Designing a nanobody against Immunity protein 53

A lone tyrosine stands on a strand of Immunity protein 53, from Bacteroidota, in a site where isoleucine-rich strands meet a helix. The binder is a nanobody (VHH), numbered sequentially along its chain rather than by an antibody scheme. Every structure and every effect on binding described here is computed, not measured.

Target sequence: MEILDWIQNWFKDNCDGDWEQGEGIQITTLENPGWEIEIDISNTSIANITIDGILNEKSKKDWYGVKIENQRFTASGDAGKLKFLLELFREMIEKIEN

Starting binder: EVQLQASGGGLVQAGGSLRLSCAASGSTANIQAMAWYRQSPGKERELVAKSRGGSTYYADSVKGRFTISNDAAKNTVDLQMNSLKPEDTAVYYCNAEVEQAILGNDLTINVWGQGTQVTVSS

Computed backbone of the complex, before any changes:
Amino acid sequence: MEILDWIQNWFKDNCDGDWEQGEGIQITTLENPGWEIEIDISNTSIANITIDGILNEKSKKDWYGVKIENQRFTASGDAGKLKFLLELFREMIEKIEN
Amino acid sequence: EVQLQASGGGLVQAGGSLRLSCAASGSTANIQAMAWYRQSPGKERELVAKSRGGSTYYADSVKGRFTISNDAAKNTVDLQMNSLKPEDTAVYYCNAEVEQAILGNDLTINVWGQGTQVTVSS
């Protein structure tokens, strides 16, 4: 399944009348330049985990970071990483649930 | 899919002892460390004791009084708490560190159990 279809379906499945009225999914740009995504995971199978922040940086044009804290998935990366960051979230959901 | 179940909390008089137990179930083969944390009202959660392989770590405030023990065959970690003080009053949380390969990176995932109240009366 294409990642855009996947995240759309995940969002639809996660809506319960309350969760989507909070912070939900936020995608913003960074001045680096880059992308940041933040996802409220309080209503998910991974609500009980944390991940200390990591930074994987090969260059100013090839980097990303991820953390899970306070029931929020936060990932950021360089300008070419938007799809990768969403795939990172997808793989966490799928691998930890299995 | 690691799940943690903690037990053994309760009320005890100062100078007394309690033993907390935490059992891991599910995909336990990737567990690299197990630990106990605690959180008092108005304070941040703090590491109390940690077992990684054959190595142990203790917070300065509990050294000599608390002992962590790991039973790999049962996937359990226990915390023996002796010479308890009112300052040890807190919610205690079991924690497991799980390594998971995600998109070519080994990430350390912290799994948290339910808290158990320990109250030490003077």

At the start, the binder's CDR3 loop makes most of the contacts. Its Ile102 and Leu103 lie on the target's helix, Leu107 and Ile109 lie on the strands, and Asn105 hydrogen-bonds to that tyrosine, Tyr64. Each mutant is compared with the parent sequence, meaning the best design so far. Replacements are always in the binder.

1. Problem: Is predicted binding worse or better with I102L+L103F+L107I+I109E? Solution: Far worse, so the parent sequence stays. The mutant has no reliable pose. All four original side chains touch the target, and Ile109 rests against the target's Ile49, Ile51 and Ile96. A charged glutamate among those nonpolar groups is a plausible culprit, but this mutant cannot separate the four replacements.

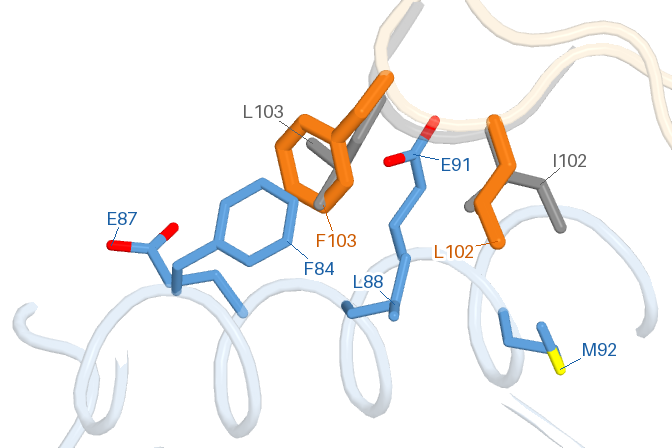
L103F and I102L are shown by the target's Phe84, Glu87, Leu88, Glu91 and Met92, with old side chains gray, new ones orange and target residues blue. The close-ups each come from a single predicted structure, whose polar contacts are dashed; the text goes by what most predictions agree on, which may be fewer bonds.

2. Problem: Is the L107E mutant expected to bind less well than the parent sequence? Solution: Yes, much less well, and it is dropped. The binder's Leu107 sits against the target's Ile54, whereas with glutamate no dependable pose emerges. The likely cost is taking a charge out of water and setting it on a greasy surface.

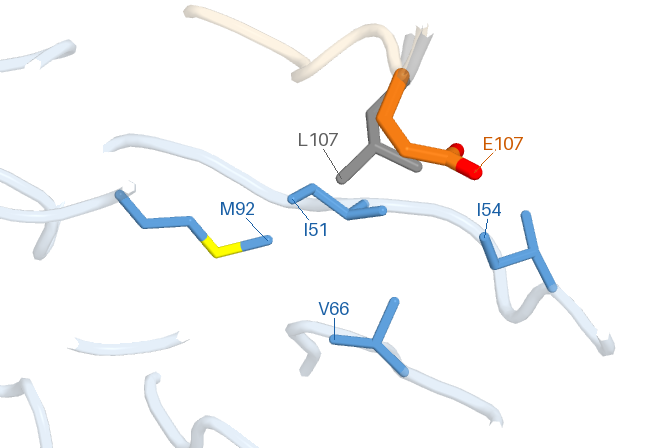
L107E is laid onto the parent's pose beside the target's Ile51, Ile54, Val66 and Met92.

3. Problem: In deciding which designs to keep, should we expect L107R to bind worse than the parent sequence? Solution: Yes, far worse, so it is not kept. Arginine in place of the leucine on the target's Ile54 also leaves the binder's placement uncertain. Since both charges fare badly, the patch probably needs a nonpolar partner.

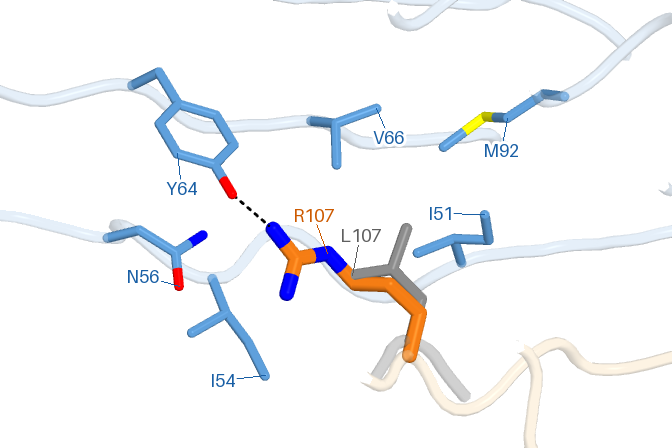
L107R is shown with the target's Ile51, Ile54, Asn56, Tyr64, Val66 and Met92.

4. Problem: Should we worry that T28F might wreck binding? Solution: No, it is predicted to enhance binding, and the mutant becomes the parent sequence. Position 28 lies in the binder's CDR1, where neither threonine nor phenylalanine touches the target consistently. The contacts do not explain the gain.

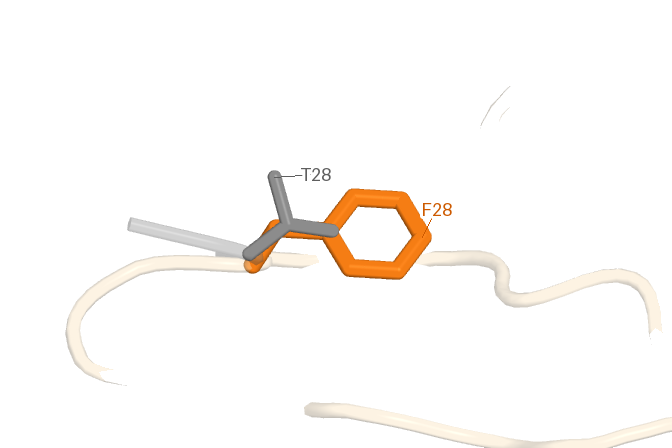
T28F is shown with no target residue close enough to draw.

5. Problem: Does L103M weaken the modelled interaction? Solution: No, the interaction tightens, and Met103 is carried forward. Like leucine, it nestles against the target's Phe84, Glu87, Leu88 and Glu91, although its backbone hydrogen bond to Glu91 is absent here. The binder's Asn105 gains contact with the target's Ile54 and Tyr64. The flexible, unbranched methionine may let the loop settle more comfortably.

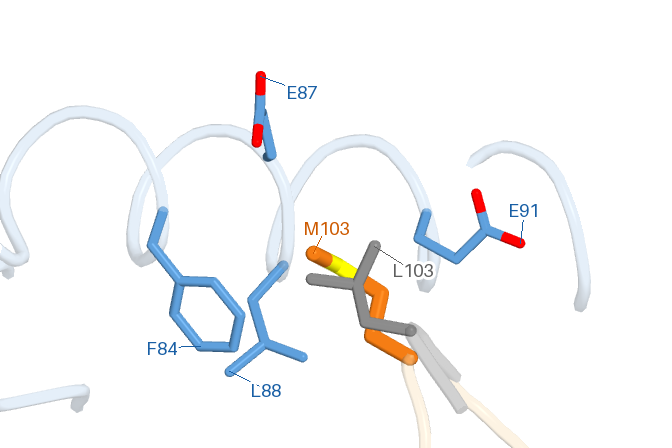
L103M is shown against the target's Phe84, Glu87, Leu88 and Glu91.

6. Problem: Is computed binding worse or better with I102L? Solution: Worse, and the binder keeps Ile102. Leucine retains the contacts with the target's Glu91 and Met92 and adds Lys95, while the backbone bond from the binder's Met103 to Glu91 returns. However, the binder's Asn105 no longer leans on Ile54 and Tyr64. In this version of the loop, a gain on the helix may come at the strands' expense.

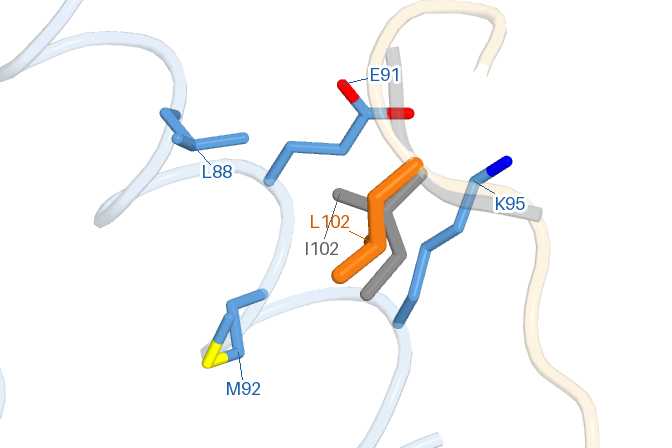
I102L is shown with the target's Leu88, Glu91, Met92 and Lys95.

7. Problem: Is the A101V+I102L+L107H+I109P mutant predicted to bind less well than the parent sequence? Solution: Yes, far less well, and it is discarded. No trustworthy pose remains. In the parent, Ala101 bonds through its backbone to the target's Lys95, and the other three residues supply nonpolar contacts. Histidine brings polarity to the target's Ile54, and proline constrains the backbone beside its strand. Either could hurt, but neither is tested alone here.

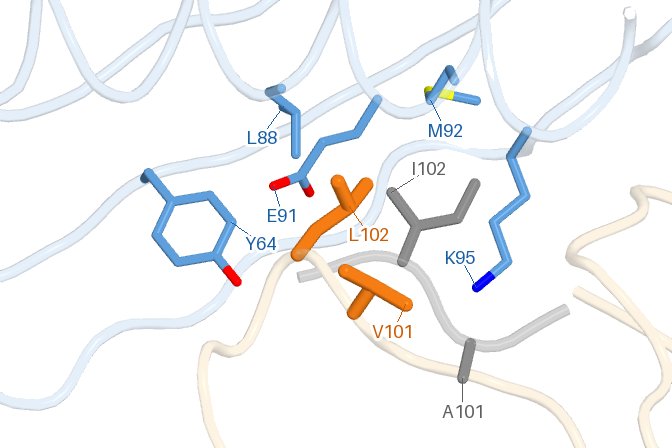
I102L and A101V are shown near the target's Tyr64, Leu88, Glu91, Met92 and Lys95.

8. Problem: Should we expect I102F+N105R+N110E+V111F to bind worse than the parent sequence? Solution: Yes, much worse, and all four replacements are left behind. The phenylalanines reach more of the target, both touching Ile96. But the binder's Arg105 merely rests on the target's Asn56, giving up the hydrogen bonds to Asn56 and Tyr64, and its Glu110 comes close to the target's negative Asp52. Lost bonds and repulsion may outweigh the added packing, though their shares are unknown.

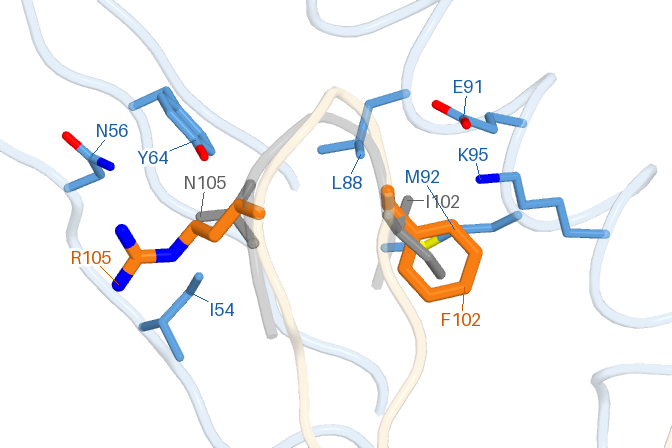
I102F and N105R are shown with the target's Ile54, Asn56, Tyr64, Leu88, Glu91, Met92 and Lys95.

9. Problem: Is there reason to fear that I109Q spoils binding? Solution: Yes, binding is predicted to worsen sharply, so Ile109 stays. Isoleucine fits among the target's Ile49, Ile51 and Ile96, while glutamine yields no settled pose. Its amide would find no side-chain hydrogen-bond partner in that cluster, which suggests that even an uncharged polar group is costly.

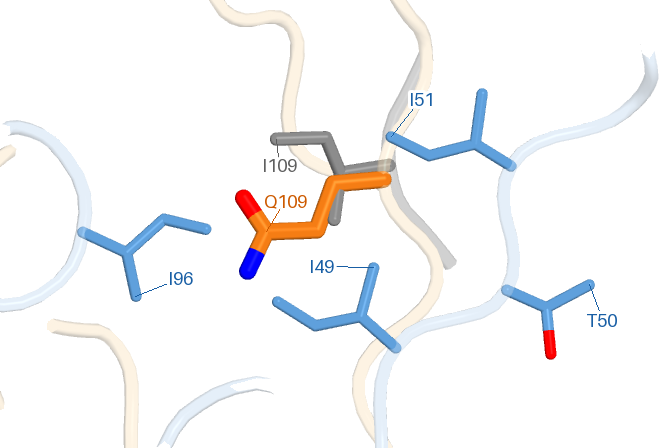
I109Q is shown with the target's Ile49, Thr50, Ile51 and Ile96.

10. Problem: Does V98D+N105D+D106L+L107I weaken the predicted interaction? Solution: No, it tightens, and all four replacements enter the parent sequence. The binder's Ile107 touches the target's Ile51 as well as Ile54. Asp105 keeps only the hydrogen bond to Tyr64, and positions 98 and 106 make no lasting contact before or after. Elsewhere the binder's Val2, Ser27 and Ile102 gain contacts with Ile96, Asn98 and Leu88 respectively, while its Gln100 slips off Lys95 and Trp112 off Ile49. Fuller nonpolar packing may help, but the credit belongs to the set.

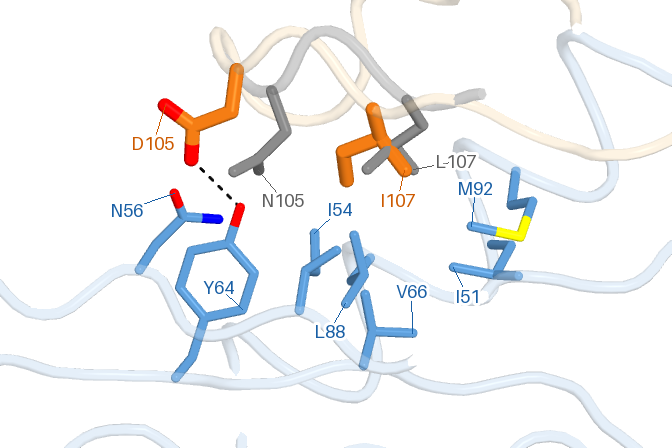
L107I and N105D are shown with the target's Ile51, Ile54, Asn56, Tyr64, Val66, Leu88 and Met92.

11. Problem: Is modelled binding worse or better with N110D? Solution: Worse, so Asn110 is retained. The backbone pairing with the target's Thr50 survives, but the packing against it goes, and the new carboxylate lies near the target's Asp52. Repulsion is the likely reason, consistent with Glu110 in mutant 8.

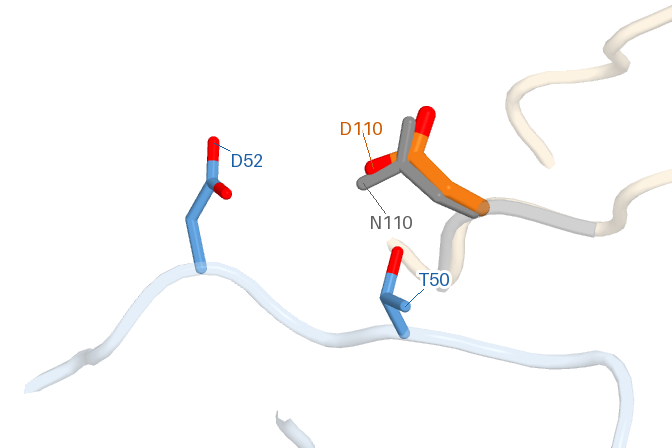
N110D is shown beside the target's Thr50 and Asp52.

12. Problem: Is the A101V+D105G+I107N+N110S mutant computed to bind less well than the parent sequence? Solution: Yes, by a wide margin, and it is set aside. It cannot be placed with confidence. Glycine has no side chain to bond to the target's Tyr64, and asparagine puts an amide where isoleucine covers Ile51 and Ile54. The residues that bond to Lys95 and Thr50 change too, so no single cause can be assigned.

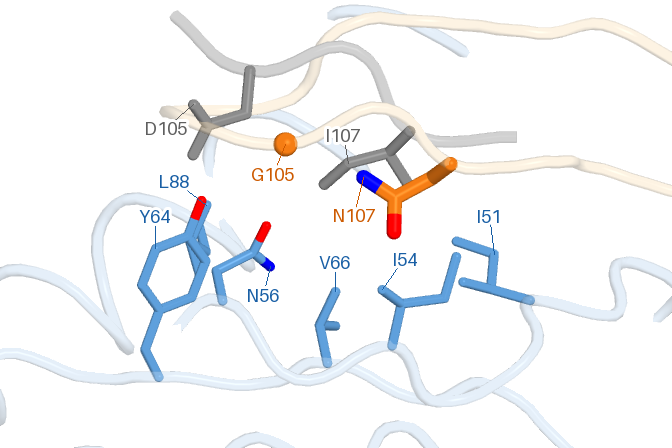
I107N and D105G are shown with the target's Ile51, Ile54, Asn56, Tyr64, Val66 and Leu88.

13. Problem: In choosing what to keep, should we expect I107P to bind worse than the parent sequence? Solution: Yes, far worse, so Ile107 remains. Proline touches the target's Ile54 but not Ile51. The binder's Ile102 also loses Leu88, and its Glu1 loses a backbone bond to Glu97. Although nonpolar, the short, rigid ring probably covers too little and distorts the loop.

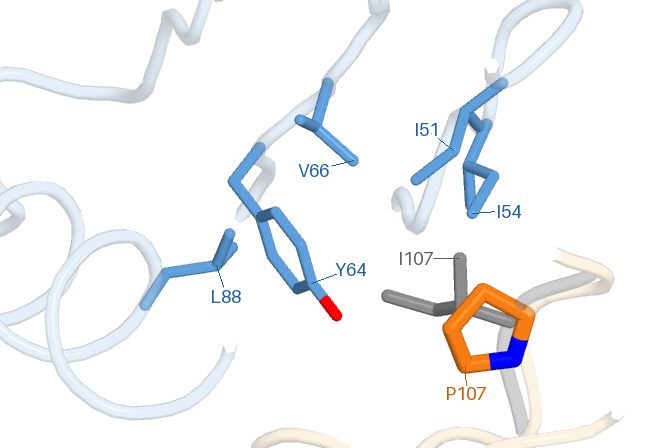
I107P is shown with the target's Ile51, Ile54, Tyr64, Val66 and Leu88.

14. Problem: Should we worry that I107W might damage binding? Solution: Yes, binding is predicted to worsen, and the parent sequence stands. Tryptophan keeps the target's Ile51 and Ile54 and also reaches Tyr64, Val66, Leu88 and Met92. Those extra contacts do not account for a decline, though the large ring may crowd a space better suited to an aliphatic side chain.

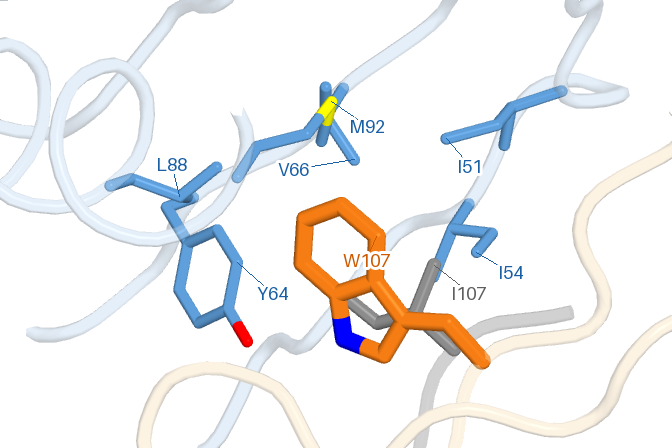
I107W is shown among the target's Ile51, Ile54, Tyr64, Val66, Leu88 and Met92.

15. Problem: Does I102L weaken the computed interaction in the current parent sequence? Solution: No, it is essentially unaffected, and Ile102 stays. Both isomers now contact the target's Leu88, Glu91 and Met92. The same replacement is unfavorable in mutant 6, so its effect seems to depend on the surrounding loop.

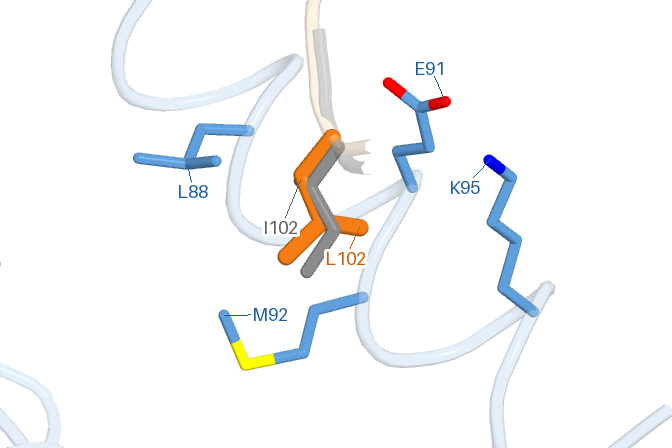
I102L is shown beside the target's Leu88, Glu91, Met92 and Lys95.

16. Problem: Is predicted binding worse or better with T108R? Solution: Neither; it is about the same, and Thr108 is kept. Threonine only grazes the target's Ile51, and arginine brushes Ile51 and Asp52. The opposite charges are probably too loosely paired to matter.

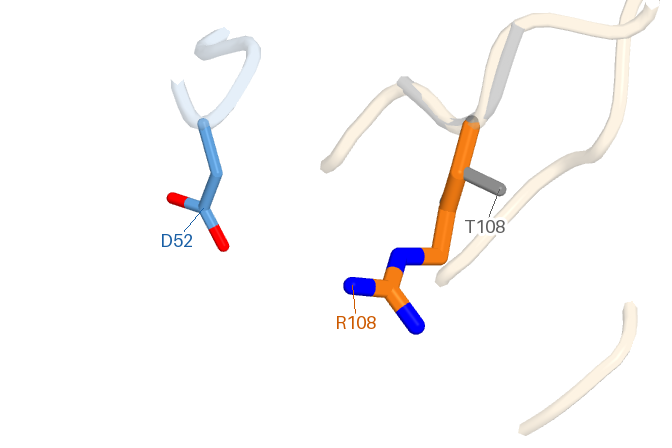
T108R is shown near the target's Asp52.

The best design is mutant 10, which carries T28F+V98D+L103M+N105D+D106L+L107I relative to the start. It is predicted to bind far better than the starting binder, with a confidently modelled interface.

Final binder: EVQLQASGGGLVQAGGSLRLSCAASGSFANIQAMAWYRQSPGKERELVAKSRGGSTYYADSVKGRFTISNDAAKNTVDLQMNSLKPEDTAVYYCNAEDEQAIMGDLITINVWGQGTQVTVSS

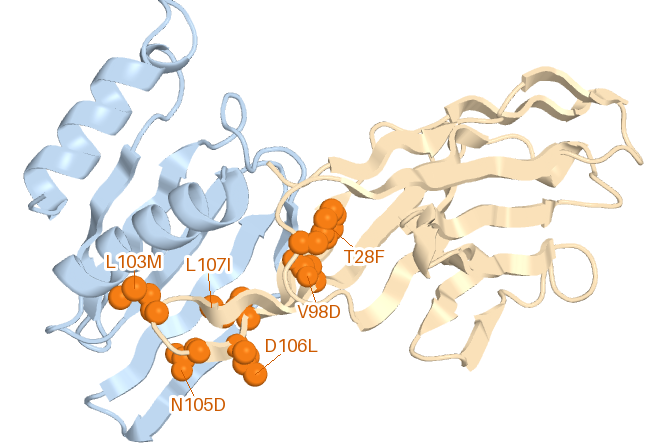
The whole final complex is shown with the target pale blue, the binder pale orange and the side chains that differ from the start as orange spheres.

For this target, the predictions favor medium-sized aliphatic side chains on the binder's CDR3. Ile109 fills the target's cluster of Ile49, Ile51 and Ile96, and Ile107 covers Ile51 and Ile54. On the target's helix, methionine is preferred to leucine at binder position 103, while isoleucine or, in the final loop, leucine serves at 102.

Polar contacts complete the modelled interface. The binder's Asp105, like the asparagine before it, hydrogen-bonds to Tyr64, and the backbones of its Ala101, Asn110 and Trp112 bond to Lys95, Thr50 and Asn48. Phe28 is favored for reasons the contacts do not show. The predictions argue against charge, proline or tryptophan at binder position 107, a polar side chain at 109, and an acid at 110 beside the target's Asp52.